Biochemist: The target is a nonstructural protein, or one domain of it: MIFKIFAIYDQKAGAYLPPFFLPTDGMATRTFSDCVNKEDHQFHAHPADYTLFGLGEFDDETAAIIPFEVVKSYGTGVEFIDQPPPEI

The starting binder is a nanobody: QVQLQESGGGLVQAGGSLRLSCKASGITFSDYNTTWYRQAPGKERELVALINANGYIYTVDSVKGRFTISRDNVQNTVYLEMNNLKPEDTAVYYCNARIRETGEEYWGQGTQVTVSS

In silico complex, binder last:
Amino acid sequence: MIFKIFAIYDQKAGAYLPPFFLPTDGMATRTFSDCVNKEDHQFHAHPADYTLFGLGEFDDETAAIIPFEVVKSYGTGVEFIDQPPPEI
Amino acid sequence: QVQLQESGGGLVQAGGSLRLSCKASGITFSDYNTTWYRQAPGKERELVALINANGYIYTVDSVKGRFTISRDNVQNTVYLEMNNLKPEDTAVYYCNARIRETGEEYWGQGTQVTVSS
Repeated sequence: MIFKIFAIYDQKAGAYLPPFFLPTDGMATRTFSDCVNKEDHQFHAHPADYTLFGLGEFDDETAAIIPFEVVKSYGTGVEFIDQPPPEI
Repeated sequence: QVQLQESGGGLVQAGGSLRLSCKASGITFSDYNTTWYRQAPGKERELVALINANGYIYTVDSVKGRFTISRDNVQNTVYLEMNNLKPEDTAVYYCNARIRETGEEYWGQGTQVTVSS
């Protein structure tokens, strides 16, 4: 099975959080969106500071890790907010 | 093919106003998160304002209260209304559209904004 490798970049820390593995892009974007929209999560408090990236693939049969030549951006946390526009 | 066409840039005096437009063909902006970026010479490209497919709006603090992003779904166009322009707003402004679930994105070619003192 081929897994996809993801990590979240913390712009304020200047570093990626530990990577994680999921079967599909849709699972990763859903997970990130859930964190961004969860009131007690740090991604909710500072959504502009976090960016979801795809880093590569992992083959669970061979243990091969194949990095992408260029990391794929899925966007910052502000792009995942489900709520209507602020009251202004 | 998908195309994003920016327009409305130009030379303006400090304190002036401009309205940028980004017109799309091949996609429907109401399905996309749309972002205005800018890049000044010798600097990294920076996010200015965005409007999500669901209508959520985010604007960076440096332009908050001066710049307003909006979307016209009938014209398939996203706007950036820029008021009280300052010389530090001088940059090439780019339109970006991205699908949230896949990261599929498109860029315009950019429009120059120059603010003179």

Where do they meet?

Structural biologist: Numbering each chain sequentially, the binder's CDR2 loop covers target V78 and I81, while CDR3 reaches target T29, K72, Y74 and F80 and pairs arginines with the acidic E79 and D82. All effects on binding are estimated from modeled structures, and neither has been checked by experiment.

Biochemist: Binder Y56 rests on target I81, and Y58 on target A48 and V78. Is Y56->T + Y58->F harmful or helpful?

Structural biologist: Harmful, by prediction. No reliable binding arrangement emerges. Losing a ring at 56 or a hydroxyl at 58 may loosen the hold on this nonpolar patch.

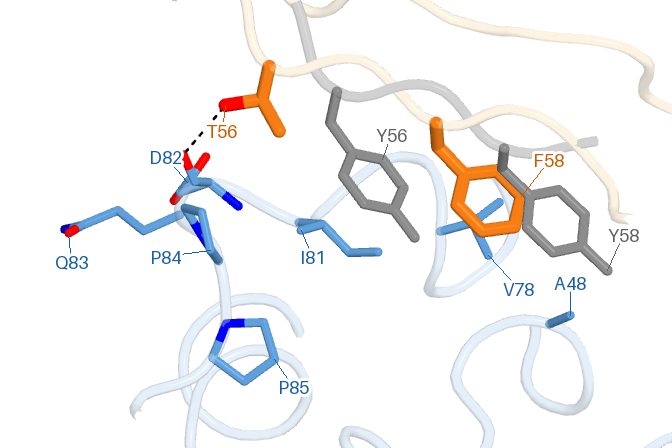
Y56->T + Y58->F near target A48, V78 and I81, with old side chains gray, new ones orange and target residues blue. Each close-up shows one of several predicted models, with close polar atoms joined by dashes; only those that persist from model to model count as bonds in the text.

Biochemist: Binder L50 touches target V78, Y56 touches target I81, and G103 grazes target K72 to Y74. Is L50->F + Y56->D + G103->V an improvement over the start?

Structural biologist: Yes, a predicted improvement, and all three edits carry forward. F50 covers target V78 and E79, D56 meets target Q83, and V103 lies against target K72 and Y74. The binder shifts, bringing framework E44 to target Y9, while binder N52 lets go. Added nonpolar bulk plausibly helps, though the edits' contributions are inseparable.

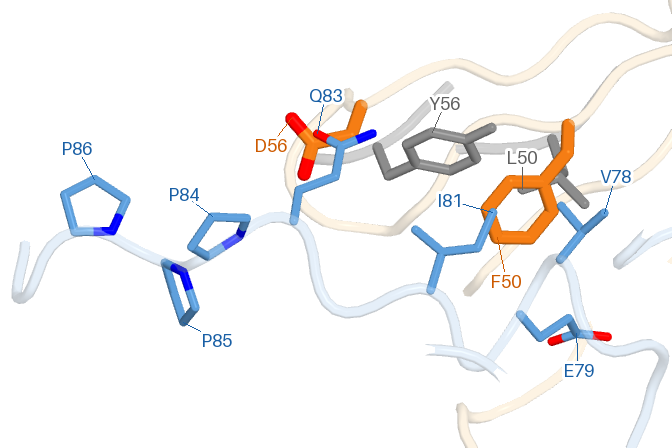
L50->F + Y56->D near target V78, E79, I81 and Q83.

Biochemist: Binder E101 now leans on target T29 and F80, and V103 on target K72 and Y74. What's E101->R + V103->G likely to do to binding?

Structural biologist: Likely diminish it greatly. The binder's placement becomes uncertain. Glycine gives up valine's packing, and the charge reversal may add to the cost.

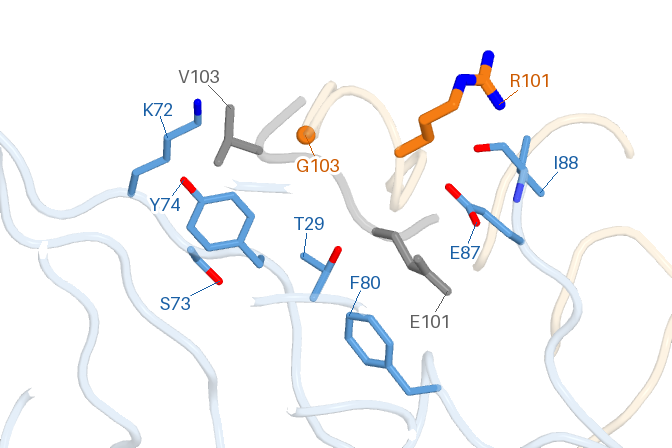
E101->R + V103->G near target T29, K72, Y74 and F80.

Biochemist: Binder T35 skims target E79, and Y58 contacts target P47, V78 and I81. Does T35->Y + Y58->I improve affinity?

Structural biologist: No, predicted affinity drops steeply, with no dependable complex. Tyrosine may crowd position 35, and isoleucine may cover the nonpolar patch less well than a ring.

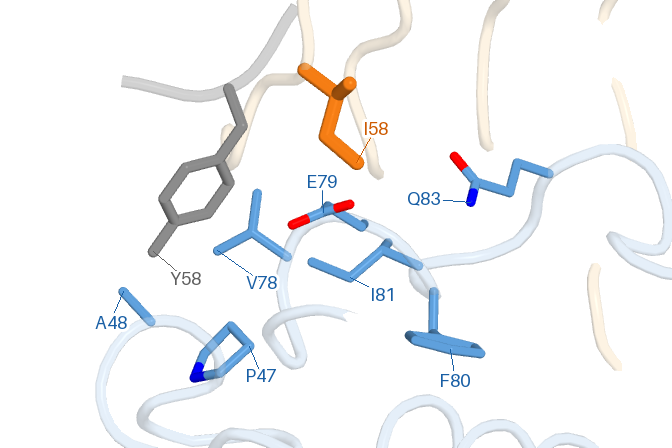
Y58->I beside target P47, A48, V78 and I81.

Biochemist: With binder Y58 on that patch and V103 on target K72 and Y74, can you tell me whether Y58->L + V103->I improves or worsens binding?

Structural biologist: It worsens modeled binding severely, leaving no clear fit. Both replacements are hydrophobic, so shape probably matters at one or both positions.

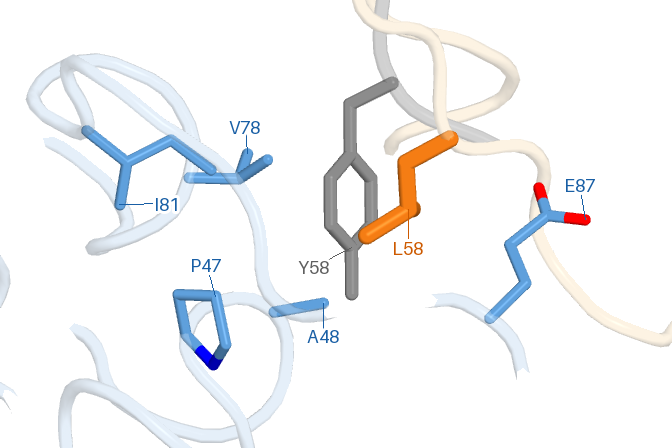
Y58->L beside target P47, A48, V78 and I81.

Biochemist: Binder D56 touches target Q83, R100 brushes target E79 to D82, and E101 contacts target T29 and F80. Is D56->E + R100->S + E101->M harmful or helpful?

Structural biologist: Neither, the predictions suggest, so the edits are not kept. E56 has no stable partner, S100 hydrogen-bonds to target Q83, and M101 retains the old contacts while adding target Q83, P85 and P86. Gains and losses may cancel.

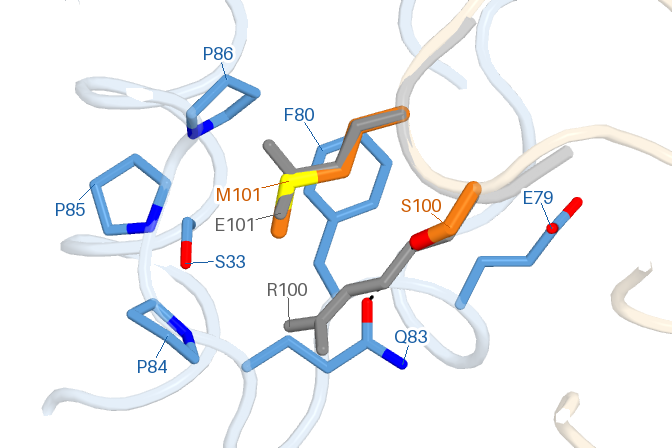
R100->S + E101->M near target F80, Q83, P85 and P86.

Biochemist: Binder T34 has no lasting target contact, while V103 sits on target K72 and Y74. Is T34->V + V103->G an improvement over the best design so far?

Structural biologist: No, it's a large predicted step backward. Neither new residue engages the target, and binder R98 loses a hydrogen bond to target S73. Valine at 103 may brace CDR3 against that strand, although an internal effect of V34 is possible.

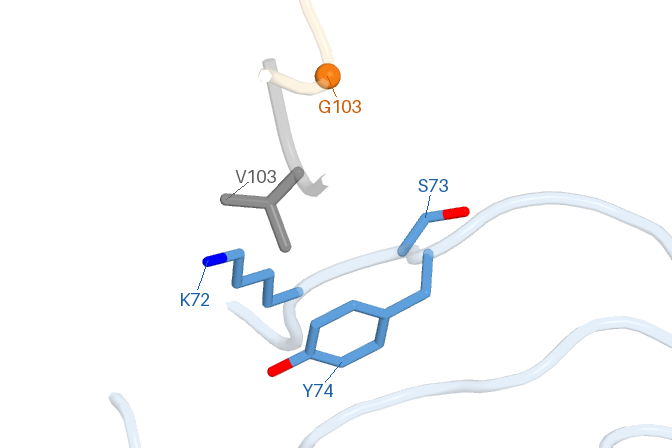
V103->G beside target K72, S73 and Y74.

Biochemist: Binder F50 covers target V78 and E79, and E101 meets target T29 and F80. What's F50->L + E101->W likely to do?

Structural biologist: Likely weaken binding sharply. The design finds no convincing orientation. Leucine may underfill the space at 50, or tryptophan may be too bulky at 101.

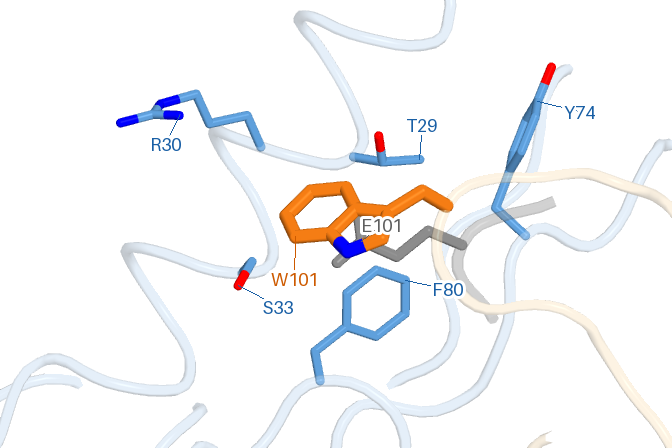
E101->W near target T29, S33 and F80.

Biochemist: Binder N33 hydrogen-bonds to target E79, with E101 still on target T29 and F80. Could you tell me whether N33->G + E101->Y improves affinity?

Structural biologist: Yes, computed affinity improves, and both edits are kept. G33 has no steady contact, and Y101 lies on target T29 and F80. Binder R100 gains hydrogen bonds to the backbone of target F80 and I81, plus a salt bridge to target D82. The ring may suit its aromatic neighbor, while glycine may leave CDR3 room to settle.

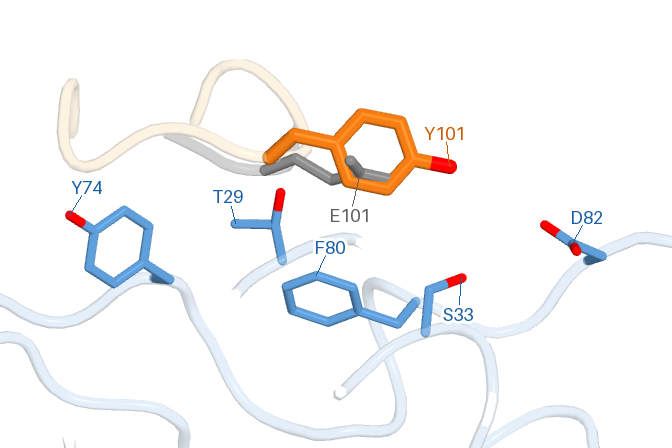
E101->Y near target T29, F80 and D82.

Biochemist: Binder R98 hydrogen-bonds to target S73 and pairs with target E79, while R100 holds the target backbone and D82. Can you tell me whether R98->W + R100->F improves or worsens binding?

Structural biologist: It is expected to worsen it greatly, and no trustworthy arrangement appears. Aromatic side chains preserve bulk but remove both positive charges, which probably matters beside two target acids.

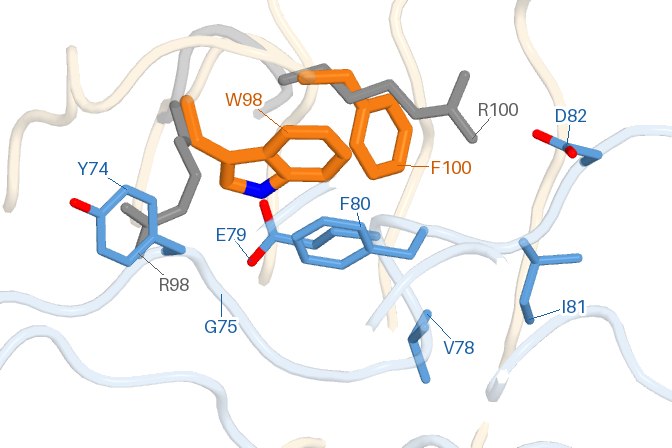
R98->W + R100->F, laid onto the earlier design's pose, near target Y74, E79, F80 and D82.

Biochemist: Binder F50 contacts target V78 and E79, R98 links target S73 and E79, and Y101 touches target T29 and F80. Is F50->Q + R98->Y + Y101->L harmful or helpful?

Structural biologist: Very harmful, by prediction, with the interface left undefined. Two packing rings and a charge disappear together, and any of these losses could be responsible.

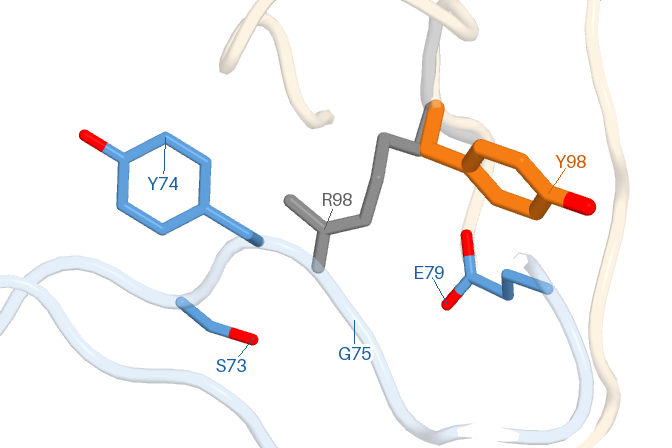
R98->Y, laid onto the earlier design's pose, near target S73, Y74, G75 and E79.

Biochemist: Binder D56 now lacks a steady partner, Y101 rests on target T29 and F80, and V103 on target K72 and Y74. Is D56->L + Y101->E + V103->G an improvement over the best design so far?

Structural biologist: No, modeled binding falls a long way. L56 reaches target Q83 and P84, but E101 and G103 only skim the surface, and framework contacts with target Y9 and Q11 are lost. The gain at 56 apparently cannot replace CDR3 packing.

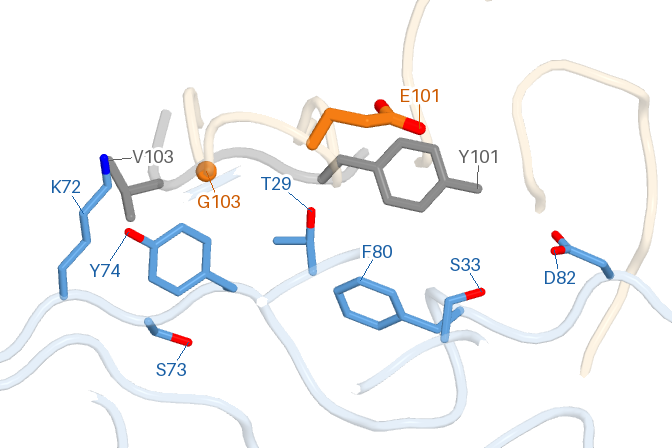
Y101->E + V103->G near target T29, K72, Y74 and F80.

Biochemist: Binder F50 lies over target V78 and E79, and Y58 over target P47, A48, V78 and I81. What's F50->R + Y58->T likely to do?

Structural biologist: Likely reduce binding drastically. The binder has no settled position. A charged residue and a small polar one are presumably poor covers for this mostly nonpolar surface.

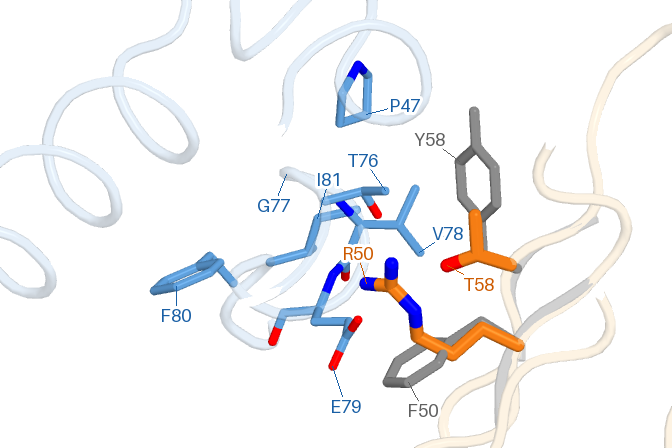
F50->R + Y58->T, laid onto the earlier design's pose, near target P47, V78, E79 and I81.

Biochemist: Binder F50 touches target V78 and E79, D56 is unengaged, and R98 grips target S73 and E79. Does F50->L + D56->E + R98->S improve affinity?

Structural biologist: No, expected affinity drops heavily, and contacts cannot be assigned reliably. Serine lacks arginine's reach and charge, a plausible cause alongside the lost ring at 50.

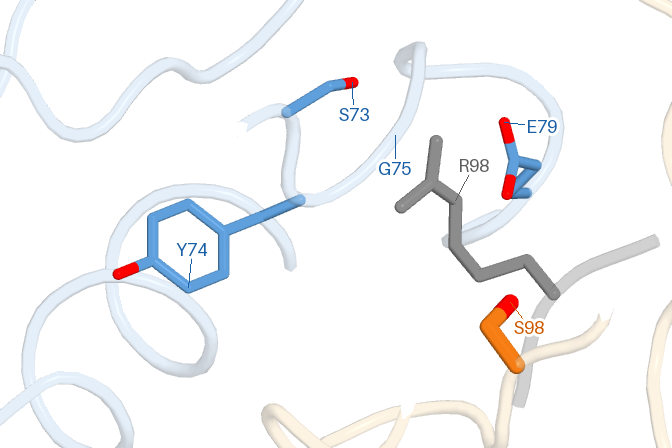
R98->S beside target S73, Y74, G75 and E79.

Biochemist: Binder N52 and D56 make no stable contacts, while Y101 meets target T29 and F80. Can you tell me whether N52->Q + D56->E + Y101->F improves or worsens binding?

Structural biologist: It worsens predicted binding. Q52 and E56 reach target Q83, and F101 keeps the ring's contacts, but binder R100 loses its salt bridge to target D82, and E44 its hydrogen bond to target Q11. Those indirect losses may explain it, though which edit causes them is unclear.

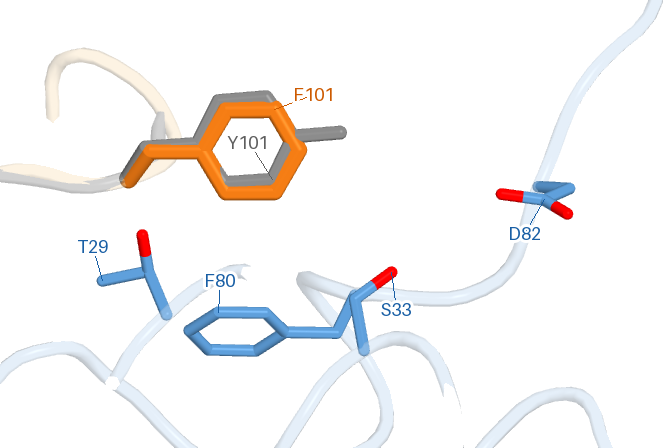
Y101->F near target T29, S33, F80 and D82.

Biochemist: Binder Y58 covers the patch around target V78, and R98 runs along target S73 to G75 and pairs with target E79. Is Y58->D + R98->I harmful or helpful?

Structural biologist: Strongly harmful in the predictions, which give no credible complex. Both edits look mismatched, offering a charge to a nonpolar patch and a hydrocarbon to an acid.

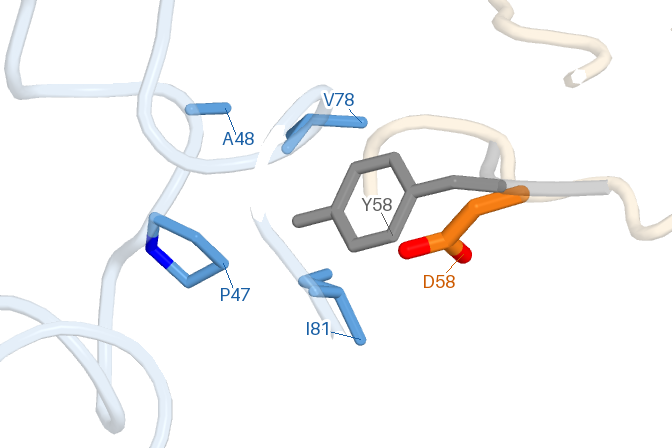
Y58->D, laid onto the earlier design's pose, near target P47, A48, V78 and I81.

Biochemist: Binder T35 grazes target E79, R98 forms a salt bridge with it, and V103 touches target K72 and Y74. Is T35->S + R98->L + V103->M an improvement over the best design so far?

Structural biologist: No, it's a major step backward in computed binding, without a dependable fit. Leucine cannot make arginine's polar bonds, and methionine may fit less neatly than compact valine.

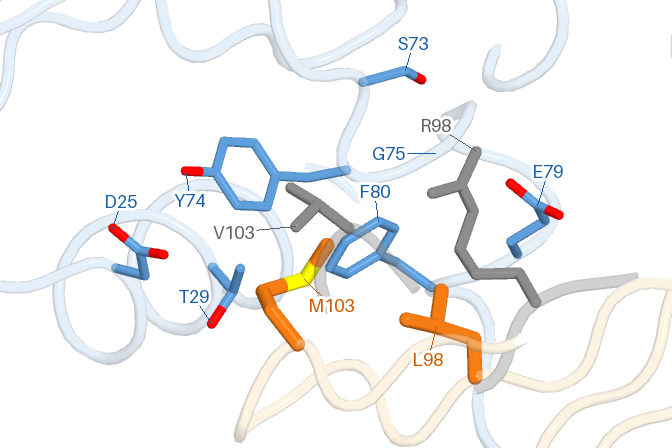
R98->L + V103->M near target S73, Y74, G75 and E79.

Biochemist: Which design is best overall?

Structural biologist: The one carrying N33->G + L50->F + Y56->D + E101->Y + G103->V. It has a confidently modeled interface and is predicted to bind far better than the start: QVQLQESGGGLVQAGGSLRLSCKASGITFSDYGTTWYRQAPGKERELVAFINANGDIYTVDSVKGRFTISRDNVQNTVYLEMNNLKPEDTAVYYCNARIRYTVEEYWGQGTQVTVSS

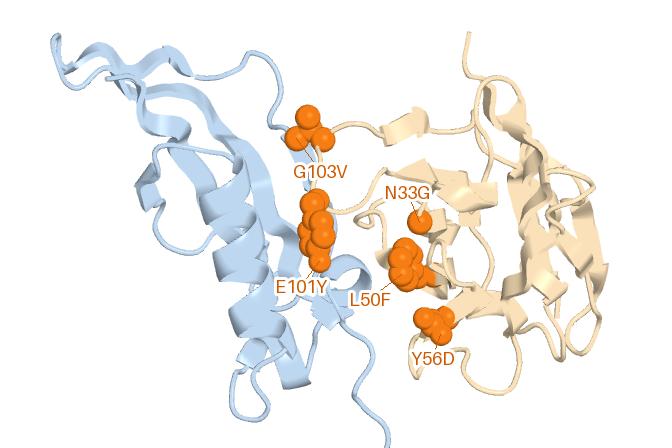
The whole final complex, with the target pale blue, the binder pale orange and side chains differing from the start as orange spheres.

Biochemist: So what does this target want from a binder?

Structural biologist: The predictions favor aromatic cover around target V78 from binder F50 and Y58, tyrosine at 101 against target T29 and F80, and compact valine at 103 against target K72 and Y74. They also favor long, positive side chains: R98 joining target S73 and E79, and R100 holding the target backbone and D82, although one earlier design tolerates serine at 100. Framework E44 and R45 add hydrogen bonds around target Y9 and Q11, and framework L47 rests on target T76 and V78.

They argue against replacing Y58, R98, F50 or V103, since every design that does so fares worse, though no edit appears alone and individual roles remain inferences. Extra contacts with target Q83 to P86 bring no evident predicted gain, so avoid trading the central packing or salt bridges for them.